# Reading the interface between a minibinder and a RusA-like resolvase

The starting design is an 81-residue minibinder that lays its first strand along a strand of a RusA-like resolvase. The target sequence may be just one domain of that protein.

Target: MSEVFVAGEPAPQGSKQAYVRGGRAVLVEASKKLMPWRKHVATVFGEFWDRGPIEGGVRADIEFVMPRPKSLPKTKPTPPAIKRPDVDKLVRAIFDAITGRAFLDDSQVVDMRVLKRVAELDEPSGVFIEVKETGAVPRRARPVSSSGRDASALVALESGSALGVS

Starting design: SEELEREAIETAVRGSRFFARRIRAGETIPREMVFPVPGIRLRIIADSNDENAVLTATFRDGDRSFELELSVATEELRLRR

In silico complex, binder last:
Amino acid sequence: MSEVFVAGEPAPQGSKQAYVRGGRAVLVEASKKLMPWRKHVATVFGEFWDRGPIEGGVRADIEFVMPRPKSLPKTKPTPPAIKRPDVDKLVRAIFDAITGRAFLDDSQVVDMRVLKRVAELDEPSGVFIEVKETGAVPRRARPVSSSGRDASALVALESGSALGVS
Amino acid sequence: SEELEREAIETAVRGSRFFARRIRAGETIPREMVFPVPGIRLRIIADSNDENAVLTATFRDGDRSFELELSVATEELRLRR
Repeated sequence: MSEVFVAGEPAPQGSKQAYVRGGRAVLVEASKKLMPWRKHVATVFGEFWDRGPIEGGVRADIEFVMPRPKSLPKTKPTPPAIKRPDVDKLVRAIFDAITGRAFLDDSQVVDMRVLKRVAELDEPSGVFIEVKETGAVPRRARPVSSSGRDASALVALESGSALGVS
Repeated sequence: SEELEREAIETAVRGSRFFARRIRAGETIPREMVFPVPGIRLRIIADSNDENAVLTATFRDGDRSFELELSVATEELRLRR
């Protein structure tokens, strides 16, 4: 597998805080943990990625493991990770960290699966990252409407045949 | 420093044991797992994803270095400096 795990506390990107300096507004990232985290991810991924950037479409699989709260009892099932930071802002940081390594432009990402979860007991927090080249994304299959009246009649009339709609 | 090396060894043991438990539970793990140790990155490499796997952690800080191996099958740790 060409997957890497980067331990640390995932930090969000895109939360801005406004300052006034010399009479003008300046926007900065609200999370002070972002820059160290993003630099760490970029360095690790750059050493891990042993090829040139993908030039075609990209599929990304990203799994965030958020720190387990100390207040959570050891015997309680792990809850869903419903607190901030938002998963899309966590993804933003990862994409910015790996652009120039995995791919040249994040517009190349045509398919992604992202998970955000709370760490299991004794699990290190961090991120699992896997990227690979992919072709055109297939059209999503959609359910076909069935005729309930006709389908019910067919099933009722035929004991040895299952010519129902499937 | 000696304190940094000790922290790196503790991280290597904890990290290797966690990922070894996932292999023994039948789960896959990444080939490479990287942990921050202040100013240095600690690297753990898995040579396979089955119970015969060996997890190798490497650390270098100037003249200080170590390699720590954990056999998933035997759970034995071996440290070399």

Nothing here is measured in a lab: the structures and the effect of every change are computed predictions.

Backbone hydrogen bonds join binder R31, E32 and V34 to target E3, F5 and A7. Around this pairing, binder F19, P30 and M33 gather on target F5, with F19 and P30 also reaching F128. Binder F18 and F35 meet the target loop at P124, while E32, V34, P36 and R41 touch a target helix that includes H40, V44 and F48.

Each step mutates the incumbent, the best design so far, and is compared with it.

## The paired strand and nearby loops

Step 1. Introduce R31E/P36D/D50S and what you get is a predicted decline in binding. The model cannot place this variant with confidence, so only the old contacts are known. Binder R31 pairs with the backbone of target E3, P36 rests on target A7 and H40, and binder D50 makes no steady contact. A new negative charge near E3 or the loss of the proline ring could be responsible, but this step cannot separate them.

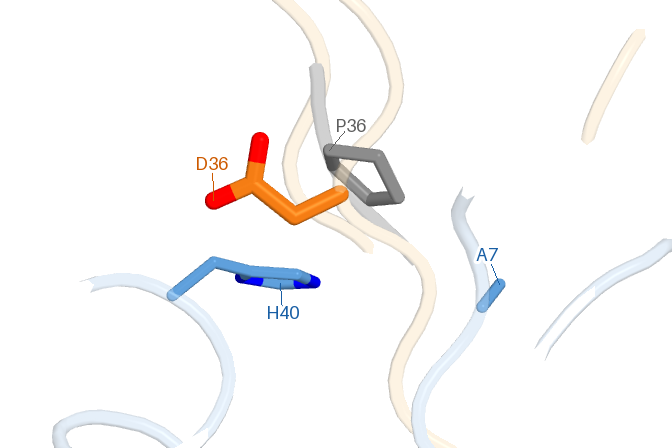
P36D beside target A7 and H40, with the old side chain in gray, the new one in orange and target residues in blue. Throughout, dashed lines are the polar contacts of just the one model drawn; the text goes by what most predictions agree on, which may be fewer bonds.

Step 2. With P30S/E32V/P36Q, predicted binding comes out far weaker than for the incumbent. Again there is no trustworthy pose. Binder P30 nestles against target E3, V4, F5 and F128, and E32 lies on V4 and F48. Replacing both P30 and P36 with polar residues plausibly costs nonpolar contact and rigidity at each end of the paired strand.

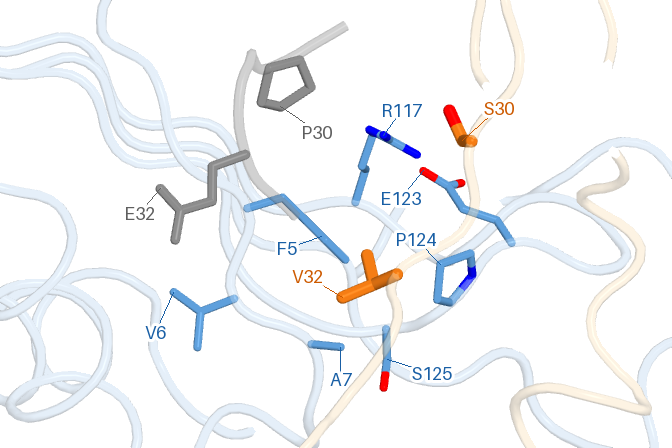
P30S and E32V, with the variant overlaid on the earlier pose, near target F5, V6, A7, R117 and P124.

Step 3. As for P36N/R41N, the binder is predicted to end up binding much worse. Its position on the target becomes uncertain. Both original residues touch target H40, and R41, from the binder's second strand, also reaches T43. Asparagine has neither proline's ring nor arginine's length, so the pair may leave this part of the helix uncovered.

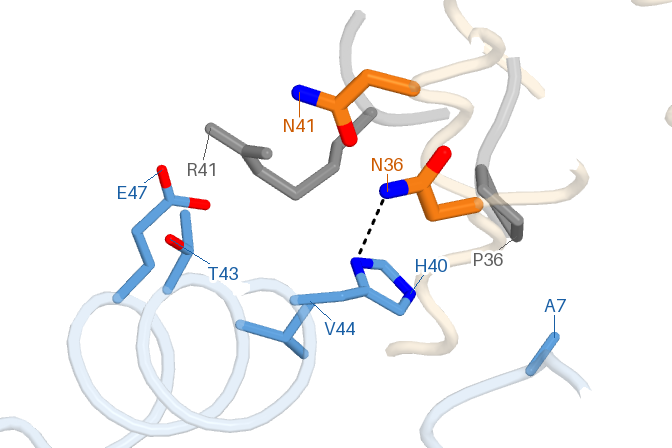
P36N and R41N beside target A7, H40, T43, V44 and E47.

Step 4. The complex formed by the target and the binder bearing D47S is likely much tighter than with the incumbent. Binder position 47 lies in a loop and has no steady target contact as either aspartate or serine, so contacts do not explain the gain. An effect on the loop's shape or the binder's net charge is possible. D47S is carried forward.

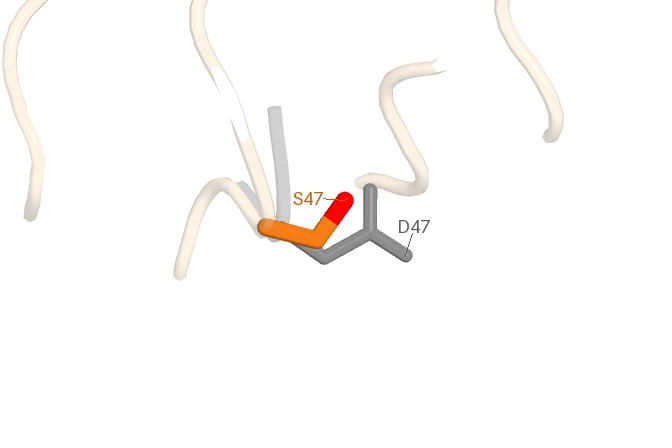
D47S on the binder, with no target residue near enough to draw.

## The side facing target V4 and F48

Step 5. Introduce A25S/E32L and what you get is a large predicted drop in binding. No reliable complex emerges. Binder A25, in the first helix, has no steady target contact, whereas E32 lies against target V4 and F48. Leucine looks chemically suited to those nonpolar neighbors, and serine favors a helix less than alanine does, but blame cannot be assigned from this pair.

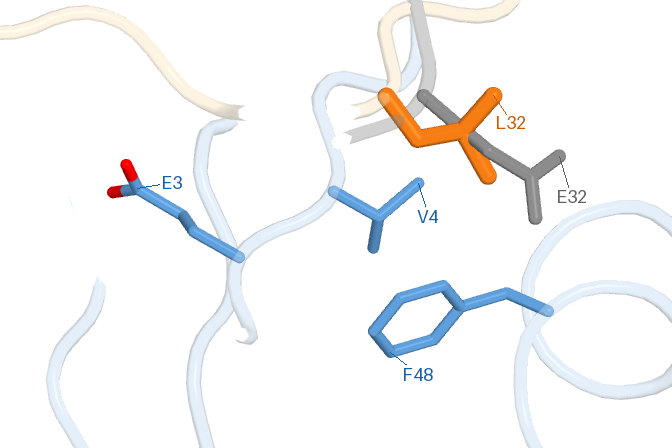
E32L next to target E3, V4 and F48.

Step 6. With R31E alone, computed binding comes out weaker than for the incumbent. In the incumbent, binder R31 lies against target M1 and F48, hydrogen-bonds to the F48 backbone and forms a salt bridge with target D50. Glutamate keeps the M1 contact and the backbone pairing with E3 but loses the rest, and binder F35 slips off target F5. The inference is that a long, positive side chain suits this acidic neighborhood. R31E may therefore have contributed to the decline in step 1.

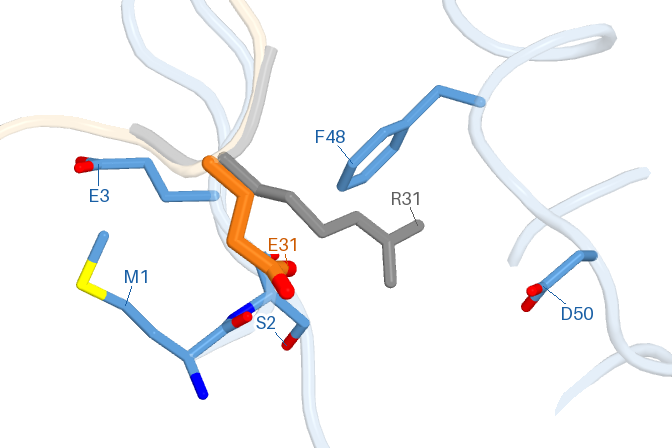
R31E among target M1, S2, E3, F48 and D50.

Step 7. As for R14K/E32L/N52D, the binder is expected to bind far worse. The model finds no convincing placement. Neither R14, in the binder's first helix, nor N52, in a loop, steadily touches the target, so the only direct contacts at stake are those of E32. Suspicion naturally falls on E32L, shared with step 5, although both times it has had company.

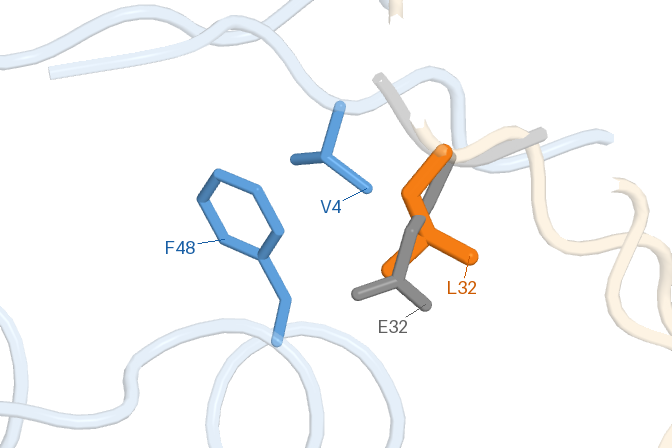
E32L facing target V4 and F48.

Step 8. The complex with the binder bearing E32L/P38N/R78V is likely much tighter than with the incumbent. Binder L32 keeps glutamate's contacts with target V4 and F48 and its backbone bond to F5. Positions 38, in a loop, and 78, in the fifth strand, make no steady target contact before or after, while binder F18 regains its starting contact with target D122.

Covering a nonpolar patch with leucine instead of a charged residue is an attractive explanation, but the gain belongs to the set. Steps 5 and 7 show that E32L does not guarantee it, and this step shows that E32L is not harmful in every context. All three mutations are carried forward.

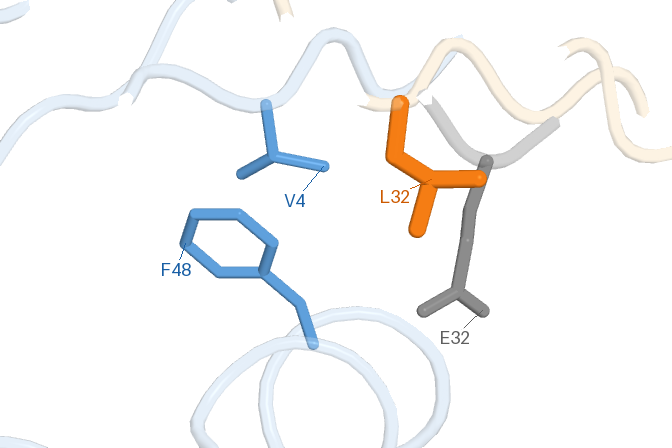
E32L against target V4 and F48.

## The binder's first helix

Step 9. Introduce R14K/G15A and what you get is a predicted improvement in binding. Neither helix position has a steady target contact, with the old residues or the new. Alanine favors helices more than glycine does, so it may steady the helix that presents F18 and F19 to the target, though its effect is not isolated from that of R14K. Both mutations join the incumbent.

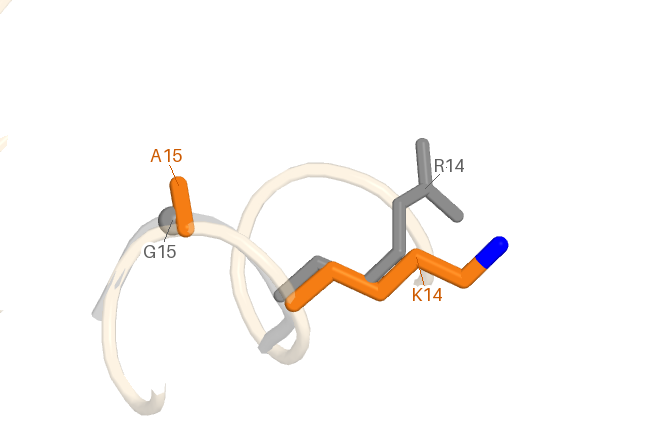
R14K and G15A on the binder, with no target residue within drawing range.

Step 10. With A15R/F18Y/L32R, modelled binding comes out far weaker than for the incumbent. The pose is too uncertain to read. Binder F18 normally lies on target D122, E123 and P124, and tyrosine adds a hydroxyl that needs room and a partner. Meanwhile, one arginine brings charge to the target's V4 and F48 patch, and another puts bulk where small A15 sits without steady target contact. Any of these could matter.

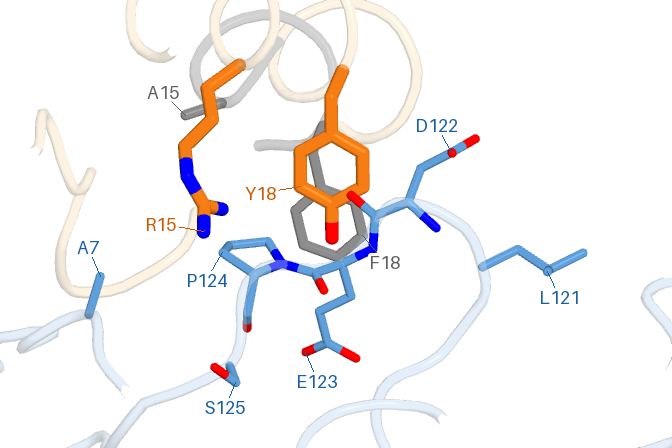
F18Y and A15R, with the variant overlaid on the earlier pose, near target A7 and the loop from L121 to S125.

## Around target F5 and its neighbors

Step 11. As for F35A, the binder ends up with much worse predicted binding. Binder F35 spans target F5, A7 and P124, linking the target's strand to its loop. Alanine merely grazes A7. Because this is a single mutation, the loss can be pinned on position 35, and the likely reason is the space left by the missing ring.

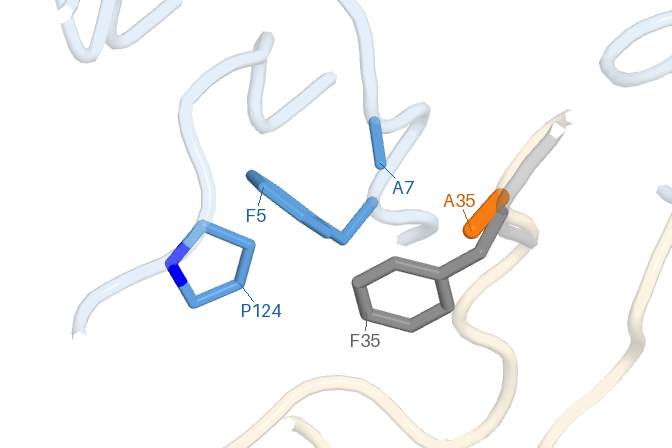
F35A beside target F5, A7 and P124.

Step 12. The complex with the binder bearing L32F/F35L is likely far looser than with the incumbent. Binder F32 keeps target V4, F48 and the backbone bond to F5, and it additionally touches E47, as does binder R43. L35 still reaches target A7 and P124 but no longer F5. That loss echoes step 11, although the bulkier residue at 32 may also fit poorly. New contacts do not necessarily mean a better interface.

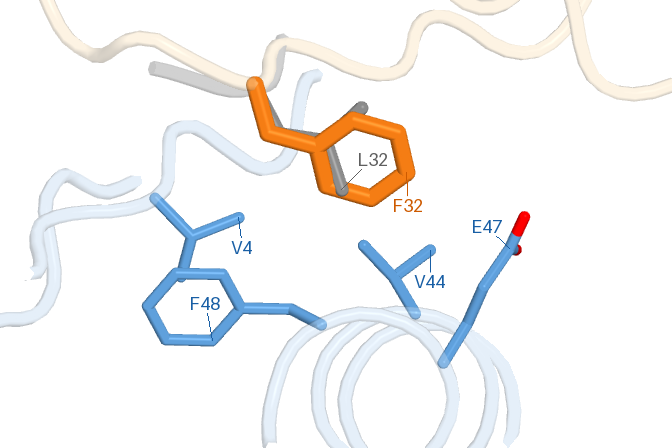
L32F among target V4, V44, E47 and F48.

Step 13. Introduce P30G/L32I/P36G and what you get is a steep predicted decline in binding. The variant has no dependable pose. Glycine removes the rings that rest on target F5 and F128 at one end of the strand and on A7 and H40 at the other, and it frees a backbone that proline restrains. This resembles step 2, including a β-branched residue at 32 that could share the blame.

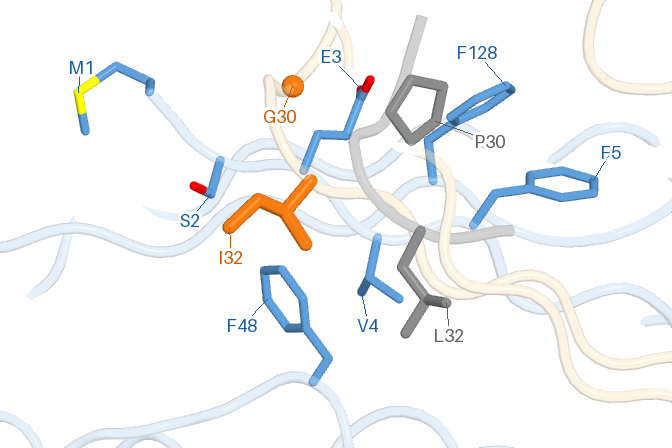
P30G and L32I near target M1, E3, V4, F5, F48 and F128.

Step 14. With R22K/L32I/F35W, predicted binding comes out much weaker than for the incumbent. Some changes look favorable: binder R22 sits near the like-charged target R117, whereas K22 forms a salt bridge with E120, and binder R41 gains one with E47. W35 retains target F5, A7 and P124.

However, I32 loses target F48, binder R31 loses both M1 and its backbone bond to E3, and R41 loses a hydrogen bond to H40. Tryptophan's bulk or isoleucine's shape may be loosening the end of the paired strand, a cost the salt bridges evidently do not cover.

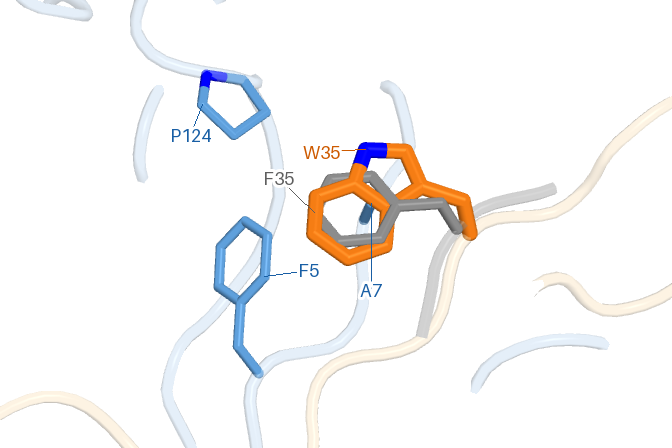
F35W against target F5, A7 and P124.

Step 15. As for F18W/F35Y, the binder is computed to bind far worse. The model cannot settle on a placement. Both original phenylalanines touch target P124, F18 alongside D122 and E123, and F35 alongside F5 and A7. The replacements remain aromatic but are larger and carry polar groups, which suggests that at least one site has little tolerance for such additions.

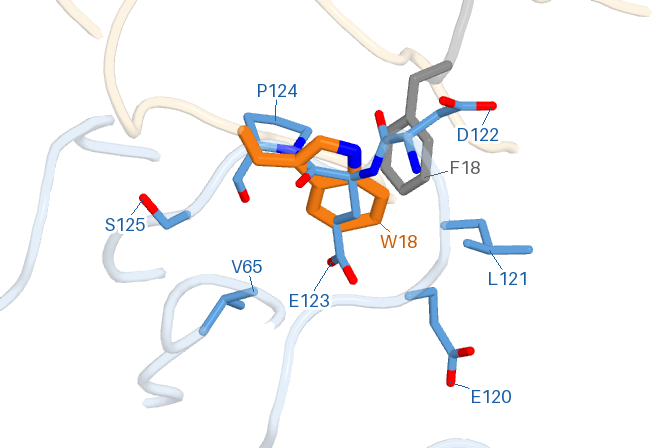
F18W, with the variant overlaid on the earlier pose, near target V65 and the loop from E120 to S125.

Step 16. The complex with the binder bearing P30H is likely much looser than with the incumbent. This single mutation is enough to leave the pose in doubt. Proline fits compactly against target E3, V4, F5 and F128 and restrains the loop leading into the binder's strand. Histidine is larger, more polar and lacks that restraint. Since serine and glycine also appear in poorly scoring variants, proline's particular shape probably matters more than size alone.

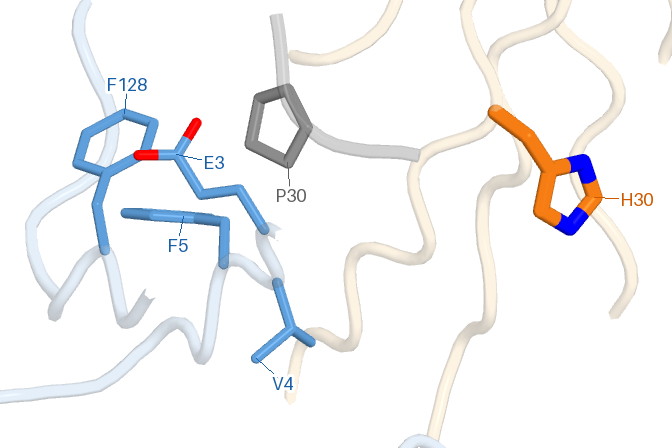
P30H, with the variant overlaid on the earlier pose, beside target E3, V4, F5 and F128.

Step 17. Introduce R21K/L32R and what you get is a decline in predicted binding. Binder R21, in the first helix, only brushes target D122, and lysine makes no steady contact. R32 keeps the backbone bond to target F5 but gives up V4 and F48, while binder R31 loses M1. The uncovered nonpolar patch seems the likelier cause, though R21K is not tested separately.

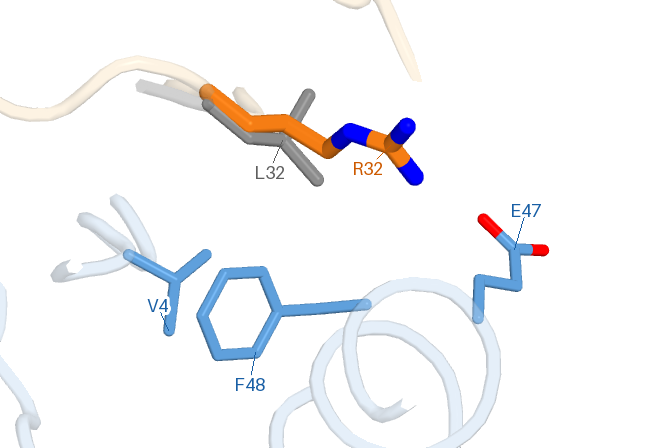
L32R near target V4, E47 and F48.

## What this target wants from a binder

The best design is the incumbent from step 9, carrying R14K/G15A/E32L/P38N/D47S/R78V. It is predicted to bind far better than the start, and its interface is modelled with confidence.

Final design: SEELEREAIETAVKASRFFARRIRAGETIPRLMVFPVNGIRLRIIASSNDENAVLTATFRDGDRSFELELSVATEELVLRR

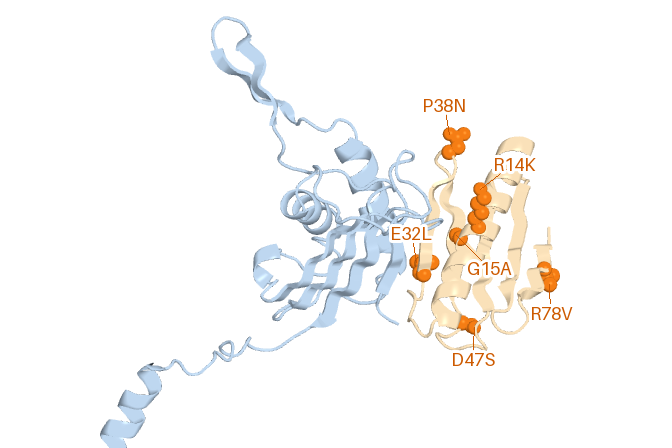
The whole final complex, with the target in pale blue, the binder in pale orange and side chains that differ from the start as orange spheres.

The predictions favor a strand paired through binder positions 31, 32 and 34 with target E3, F5 and A7. Single mutations give the clearest side-chain evidence: compact proline at 30 against target F5 and F128, positive arginine at 31 near M1, F48 and D50, and phenylalanine at 35 spanning F5, A7 and P124.

Combined mutations more tentatively favor leucine at 32 on target V4 and F48, phenylalanine at 18 on the P124 loop, and proline at 36 and arginine at 41 by H40. The nonpolar binder residues F19, M33 and V34 and the salt bridge from binder R43 to target E47 also contribute contacts, but are never mutated.

Outside the interface, the predictions favor serine at binder position 47 and the substitutions accompanying the other gains, for reasons the contacts leave open. At the interface, they argue against replacing the flanking prolines, putting a negative charge at 31, shrinking F35, enlarging the phenylalanines, or trading nonpolar contact and backbone pairing for extra charged interactions.